Minibinder mutants against a DUF4279 domain-containing protein

The target was a DUF4279 domain-containing protein.

Target sequence: MESSYANTDFDLRSSKPFDVLNAELSDACCILHYAESKDGTWSASYEADRLNDSATNDILAFIGVLDRLTEVAKQQLIECTTRDFNVGVNCWDTWGYNIGLSASTVSAVANVGCSISFTLYPMREPDGTPKIDEDGG

Starting binder sequence: MTYEDRLEELEEEYGVEIYAEKDEDGNPIVRVKVKKDGEEITIAYVKADTPSRSLARVRQFLEYYKSKQ

A model of the two together, with the target as the first chain:
């Protein structure tokens, strides 16, 4: 197996609920969660409605959605304390994996006041994934 | 479109059954099962700290499982 692009999710955190923003993002994207945590902070995660084969394409699709938000939803977005594109990478046995973002993508992310982060998913699961036959036979 | 819809898409794509639940702290747990010779066999047990990460790990496992078929 080779390392590969996994997905990009758009992650939000706020000190208060953002129900209008969540409704508009849920209509345009795939909502993964929207909830209040114990400390009273609110968080949400979304994926693009149709997953693309690259981080750039997923991010640009999201930015198109953000550009079309209503005024109220845009205000709720600005009030979020975290607005992050999280790029996921499947880490397999390989020399290296080059995942790049174009200058225009990086600029577009910055222009909407968002950040970029990465999650690396190694093959080994530390939390109890069952053995596959060839590993535990 | 929801998290649950995404899991259903994976069930259809890979011909598996996917069961989502949460642990006592609210962290997602996902089990992947297949039927072989009339038996239901768990082939993955995924834990993650968010639904998005659980979904990514389930996809990662299913890609690996398919490559070994």
């Amino acid at each position: 197996m080779e390392s590969s692009y996994a997905n990009t999710d758009f992650d939000l955190r706020s000190s208060k609920p953002f129900d209008v923003l969540n409704a508009e993002l849920s209509d345009a994207c795939c909502i993964l969660h929207y909830a209040e945590s114990k400390d009273g902070t609110w968080s949400a995660s979304y994926e693009a409605d149709r997953l693309n084969d690259s981080a750039t394409n997923d991010i640009l699709a999201f930015i198109g959605v953000l550009d079309r938000l209503t005024e109220v939803a845009k205000q709720q977005l600005i009030e979020c304390t975290t607005r992050d594109f999280n790029v996921g990478v499947n880490c397999w046995d390989t020399w290296g994996y080059n995942i790049g973002l174009s200058a225009s993508t990086v600029s577009a992310v910055a222009n909407v006041g968002c950040s970029i982060s990465f999650t690396l998913y190694p093959m080994r699961e530390p939390d109890g994934t069952p053995k596959i036959d060839e590993d535990g036979g | 479109m929801t998290y649950e819809d995404r899991l259903e898409e994976l069930e259809e794509e890979y011909g598996v059954e996917i069961y989502a639940e949460k642990d006592e702290d609210g962290n997602p747990i996902v089990r992947v099962k297949v039927k072989k010779d009339g038996e239901e066999i768990t082939i993955a047990y995924v834990k993650a700290d968010t639904p998005s990460r659980s979904l990514a790990r389930v996809r990662q496992f299913l890609e690996y499982y398919k490559s070994k078929q």

All structures were predicted, and every change in binding was a computational estimate drawn from them, not a measurement.

Mutant 1 put R57M, R59L and E63H into the starting binder, the initial parent, and ranked far worse. In the parent, binder R57 lay against target Y121 and hydrogen-bonded to the backbone of target P122, binder R59 formed a salt bridge with target E47, and binder E63 touched target M1. The mutant could not be placed reliably. Neither methionine nor leucine can supply arginine's polar bonds, which may have contributed.

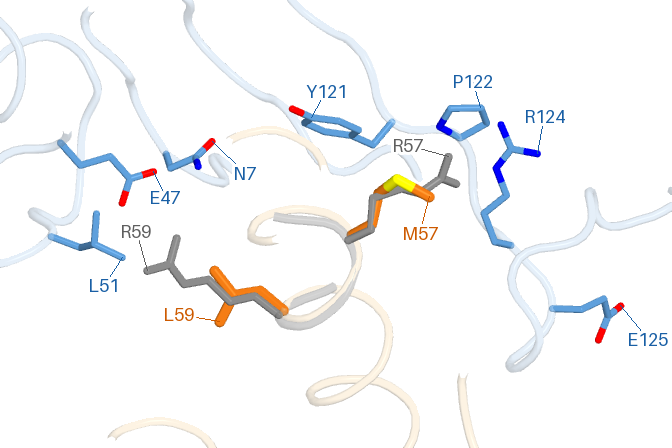
Binder R57M and R59L near target E47, Y121 and P122, with old side chains gray, new ones orange and target residues blue. These views use one predicted model apiece and draw its polar contacts as dashes; a bond that most other predictions lack is treated as absent in the text.

Mutant 2, with M1S, T42Q and R57M, was predicted to stabilize the complex. Binder S1 kept the backbone hydrogen bond to target I31 but gave up packing against target C30. Binder M57 stayed on target Y121 without the bond to target P122, and binder position 42 had no lasting contact before or after. These contacts did not explain the gain. Since R57M was tolerated here, R59L or E63H seemed the likelier problem in mutant 1. Mutant 2 became the parent.

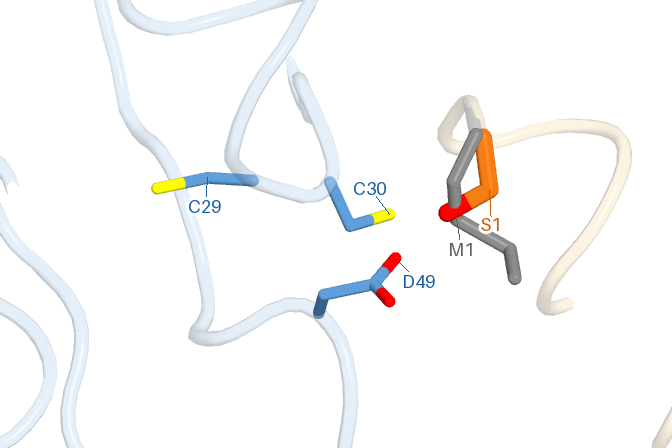
Binder M1S beside target C29, C30 and D49.

Mutant 3 combined Y45F and R59Y and was predicted to destabilize the complex greatly. Binder Y45, on the third strand, had made a backbone hydrogen bond with target P126 and rested against target D127, whereas phenylalanine only grazed that loop. Binder Y59 brushed target N90 and offered no positive charge to target E47. Either loss could have mattered.

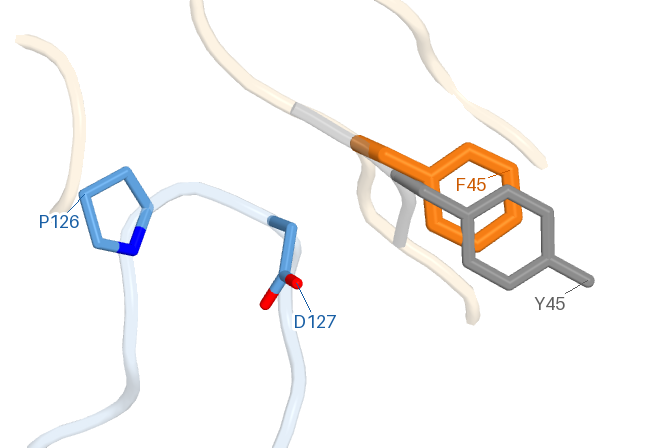
Binder Y45F with target P126 and D127.

Mutant 4, carrying Y45P, L55I and M57Y, ranked far worse. Binder P45 lost hold of the target loop, perhaps because proline lacks a backbone NH and fits strands poorly. Binder I55 remained marginal, and binder Y57 reached target R124 as well as Y121. The binder shifted, and its R59 parted from target E47. New contacts, including a salt bridge from binder R53 to target D11, apparently did not compensate.

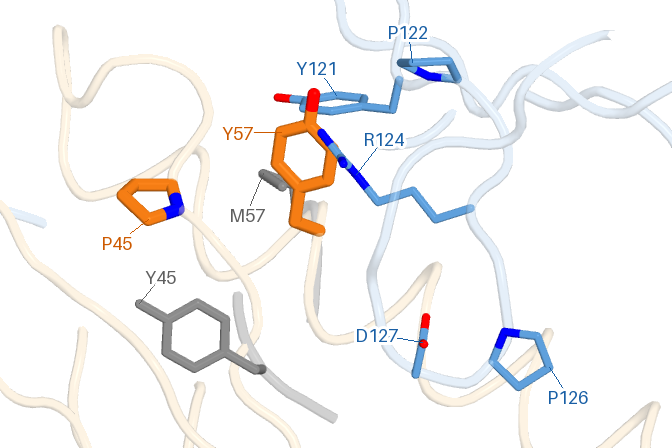
Binder M57Y and Y45P among target Y121, R124, P126 and D127.

In mutant 5, Y3H, F61W and Y64R together ranked worse than the parent. Binder H3 kept the contacts with target I31 and L32, and binder R64 still lay against target W92 and M123. Binder F61 had covered target P126, but tryptophan found no steady partner. That loss, or poorer packing by the substitutes for the tyrosines, might have accounted for the decline.

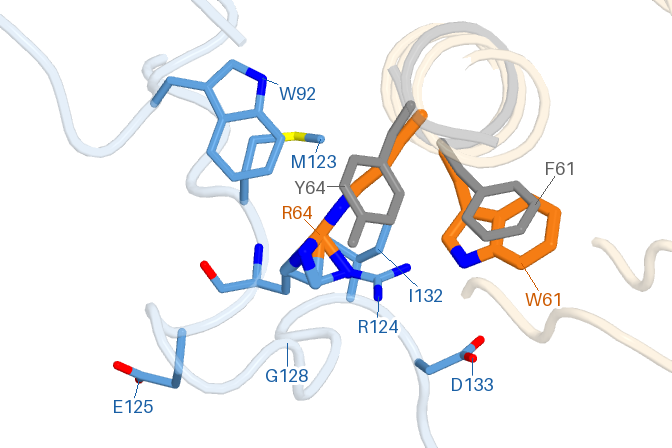
Binder Y64R and F61W near target W92, M123 and R124.

Mutant 6 introduced T2I, R6E and Y64K, which were predicted to destabilize the complex severely. In the parent, binder R6 lay along target C30, paired with target E47 and hydrogen-bonded to the target backbone at A48 and D49. Binder T2 touched target I31, and binder Y64 met target W92 and M123. No dependable pose emerged, but a glutamate facing the target's acidic patch was a plausible source of repulsion.

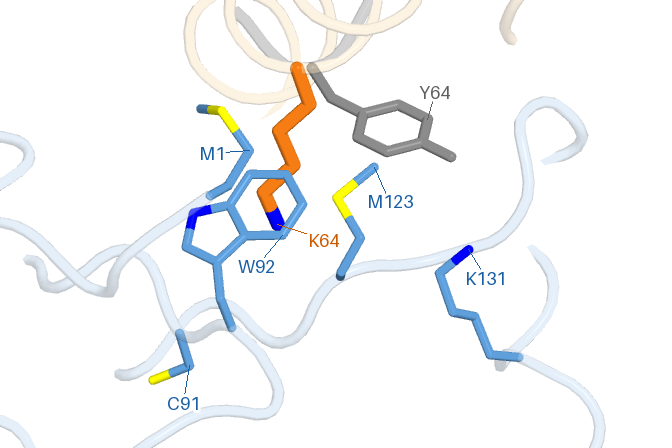
Binder Y64K overlaid on the parent's pose, near target W92, M123 and K131.

Mutant 7 (A44I, R59V and Y64I) ranked far worse, and its position on the target was uncertain. Binder A44 had only skimmed target P126. Valine could not replace the charge that binder R59 presented to target E47, and isoleucine lacked the ring that had met target W92. Both are also beta-branched and may have weakened the binder's second helix.

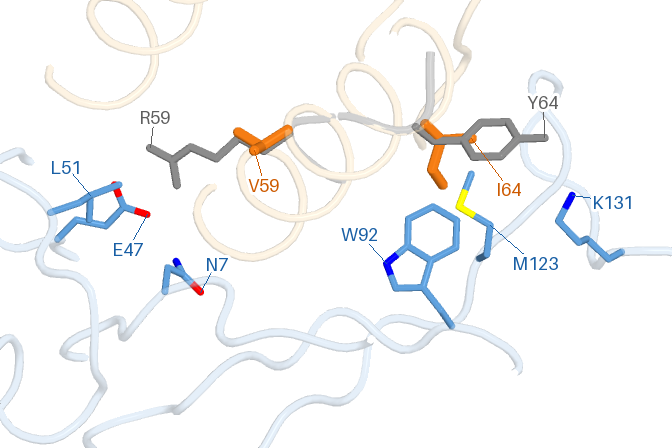
Binder Y64I and R59V overlaid on the parent's pose, with target E47, W92 and M123.

Y3E, Y45H and Y64P, in mutant 8, were predicted to be strongly destabilizing. These binder tyrosines had rested on target L32, on target D127, and on target W92 and M123, respectively. With no trustworthy pose, the cause could only be inferred: packing was probably disturbed at separate sites, and proline may have broken the second helix.

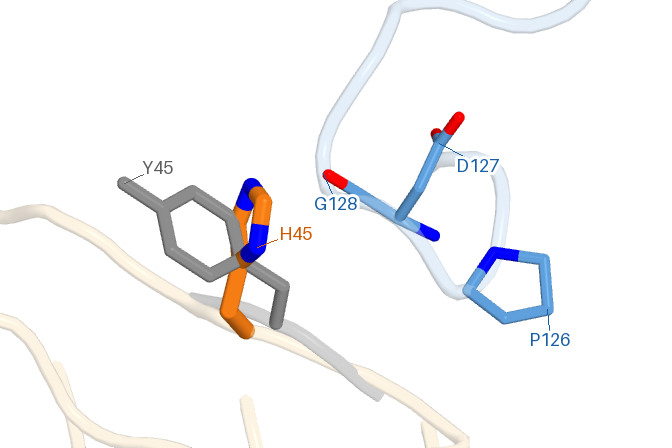
Binder Y45H superimposed on the parent's pose, beside target P126, D127 and G128.

Mutant 9 carried T2L, D25R and S52R and ranked far below the parent. Binder S52 had hydrogen-bonded to target D9 while sitting against target L32. Binder T2 had touched target I31, and binder D25 had no regular partner. The mutant's contacts could not be assigned. Although arginine might complement target D9 in charge, it may have been too large for the space.

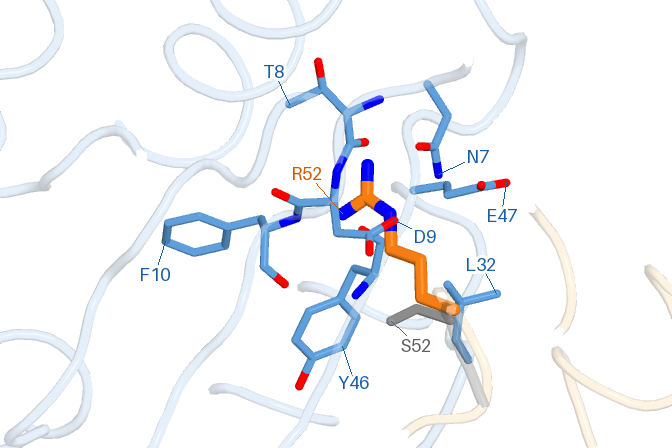
Binder S52R superimposed on the parent's pose, among target D9, L32 and E47.

Mutant 10, with Y3E, S52H and Q60M, ranked far worse and gave no convincing arrangement. Binder Q60 had nestled among target N90, Y121 and M123 and hydrogen-bonded to the backbone of that tyrosine, a bond methionine's side chain could not reproduce. The other replacements removed the ring lying on target L32 and added bulk beside target D9, so the cause stayed ambiguous.

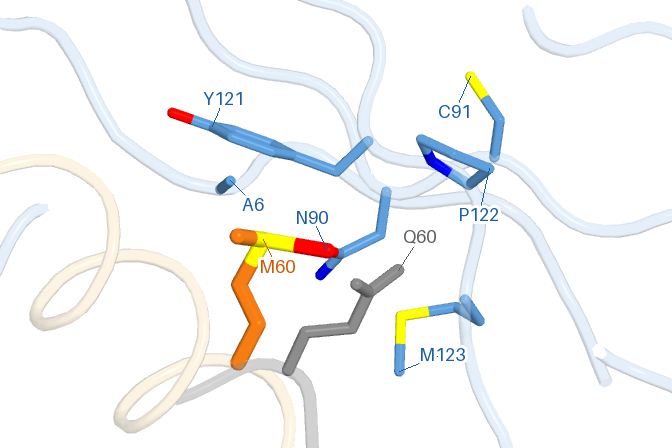
Binder Q60M near target N90, Y121 and M123.

Mutant 11 paired R53K with R59Y and was predicted to destabilize the complex greatly. Binder K53 lay against target Y121 as arginine had. Binder Y59 again lost the salt bridge to target E47, and binder Q60 stopped packing against target Y121. Given the conservative change at position 53 and the similar result for mutant 3, R59Y was the stronger suspect, though it was not tested alone.

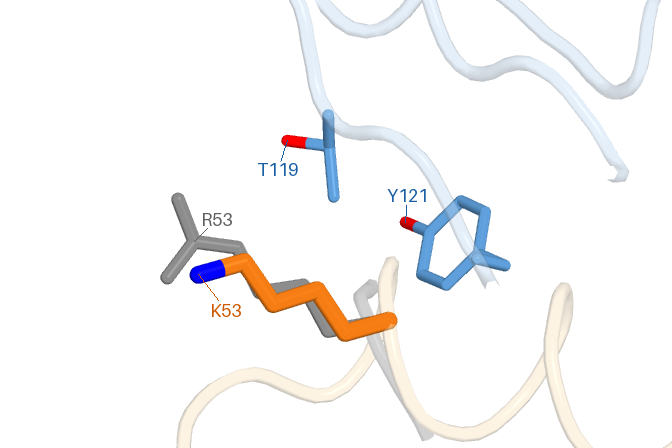
Binder R53K beside target T119 and Y121.

Y3K, R6T and E63P made up mutant 12, which ranked far worse. Its binding geometry was unresolved. Threonine was probably too short to reproduce the bonds from binder R6 to target E47, A48 and D49, and it carried no charge. Lysine removed the aromatic surface facing target L32, while proline, replacing a residue that had touched target M1, risked distorting the second helix.

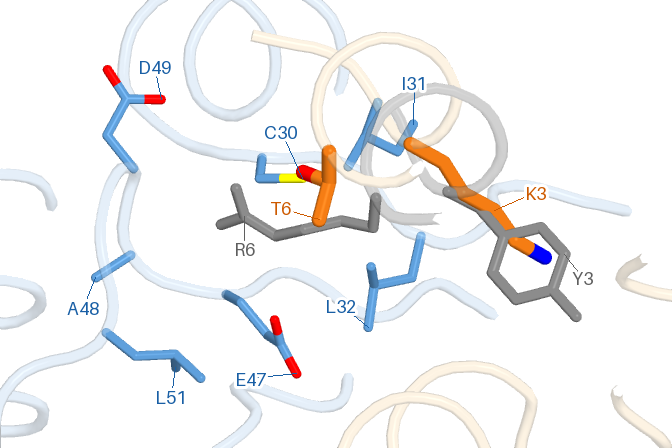
Binder R6T and Y3K with target C30, I31, L32, E47 and D49.

Mutant 13, carrying S52A and F61D, ranked better. Binder A52 gave up serine's hydrogen bond to target D9 and its contact with target L32, and simply packed against the aspartate. Binder D61 traded packing on target P126 for a salt bridge with target R124. Elsewhere, binder M57 gained a backbone hydrogen bond to target R124, binder Y45 reached target G128, and binder P51 met target L32. The new charge pair may have helped seat the target loop, but the replacements were not separated. Both were carried forward in the new parent.

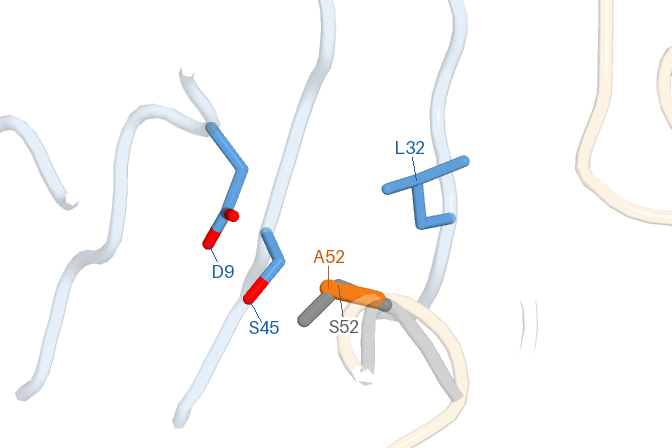
Binder S52A near target D9, L32 and S45.

Mutant 14 added I43Y and L55E and was predicted to be highly destabilizing. Binder L55 had lain at the fringe of target L32 and E47, so glutamate brought like charges together. Binder Y43 lost isoleucine's faint contact with target P126, and nearby binder Y45 lost its backbone bond and its packing on target D127 and G128, leaning on P126 instead. Repulsion and a loosened loop were both plausible causes.

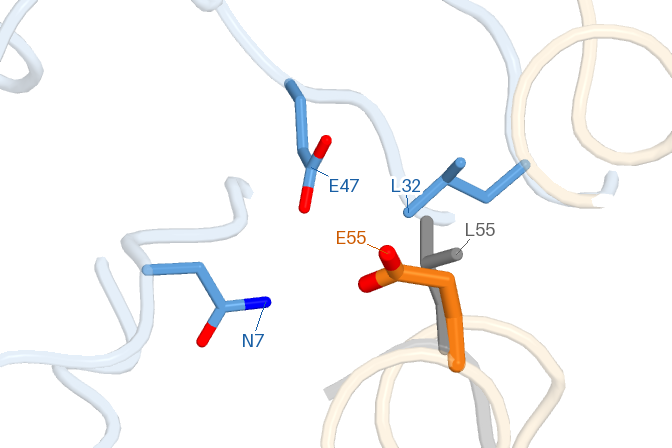
Binder L55E with target N7, L32 and E47.

Mutant 15 (R6H, M57E and R59W) ranked far worse and could not be positioned with confidence. It removed both binder arginines that had paired with target E47, probably leaving that acid without a countercharge. It also put a carboxylate where binder M57 had offered a nonpolar surface to target Y121 and R124.

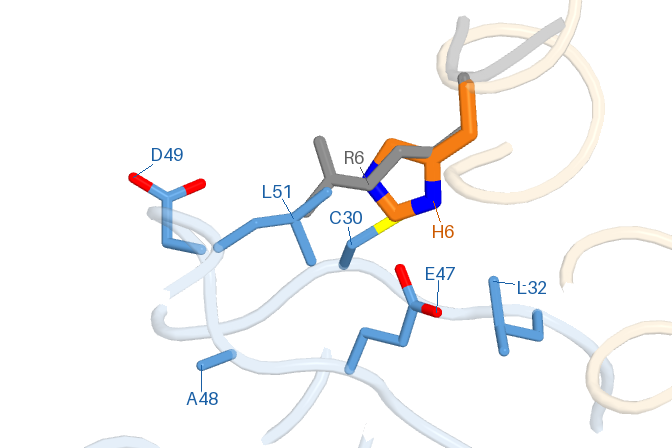
Binder R6H overlaid on the parent's pose, near target C30, E47, A48 and D49.

With S1K, M57F and R59L, mutant 16 was predicted to destabilize the complex markedly. Binder K1 gained contacts with target S26 and C30 and a salt bridge with target D49. However, binder L59 no longer engaged target E47, and binder F57 kept target Y121 but lost R124. Binder R6 also lost its bond to target D49, and binder Y45 its hold on target P126 and D127. Gains at the binder's terminus seemed unable to offset these losses.

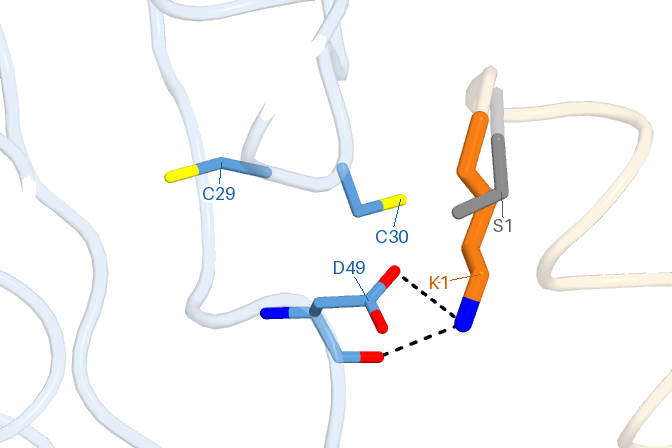
Binder S1K beside target C29, C30 and D49.

Mutant 17 combined S1I, A52Y and Q60E and ranked far worse, with no reliable pose. Binder S1 had bonded to target I31 through its backbone, which isoleucine could in principle also do. Tyrosine may have crowded target D9. Binder Q60 had hydrogen-bonded to target R124 and the target Y121 backbone, and glutamate would have removed its side-chain donor while placing a charge against target W92.

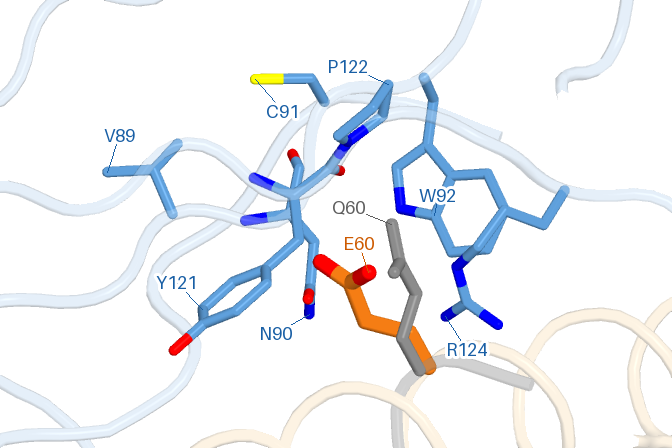
Binder Q60E overlaid on the parent's pose, among target N90, W92, Y121 and R124.

The best design overall was mutant 13, which carried M1S, T42Q, S52A, R57M and F61D. It ranked far better than the starting binder, and its interface was predicted with confidence.

Final binder sequence: STYEDRLEELEEEYGVEIYAEKDEDGNPIVRVKVKKDGEEIQIAYVKADTPARSLAMVRQDLEYYKSKQ

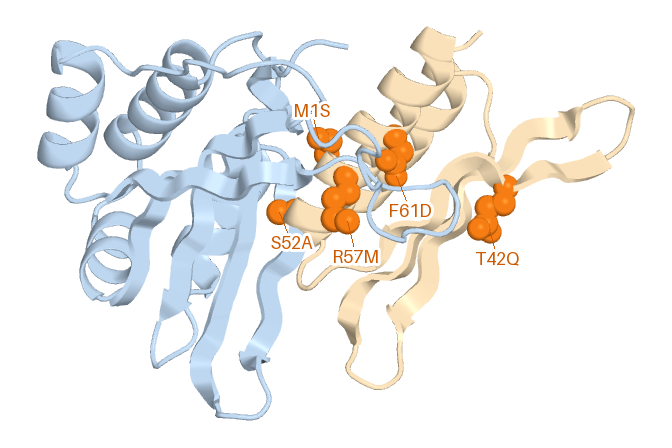
The whole final complex, with the target pale blue, the binder pale orange and side chains that differ from the start as orange spheres.

Because replacements always came in groups, the preferences at single positions remained inferences. Most consistently, the predictions favored arginines at binder positions 6 and 59, both pairing with target E47. Every mutant that replaced either ranked far worse. They also favored binder Q60, a neutral amide able to bond to the target Y121 backbone, and tyrosines at binder positions 3, 45 and 64. These respectively engaged target I31 and L32, the target loop from P126 to G128, and target W92 and M123.

Around that core, the predictions favored a small residue such as alanine at binder position 52, a flexible methionine at 57 against target Y121, and an aspartate at 61 facing target R124. Serine sufficed at binder position 1, where the contact ran through the backbone. The predictions disfavored mutants with acidic side chains near target E47, bulk at binder position 52 or proline in the contacting strand or second helix, as well as those that gained peripheral contacts while losing the pairing between binder R59 and target E47.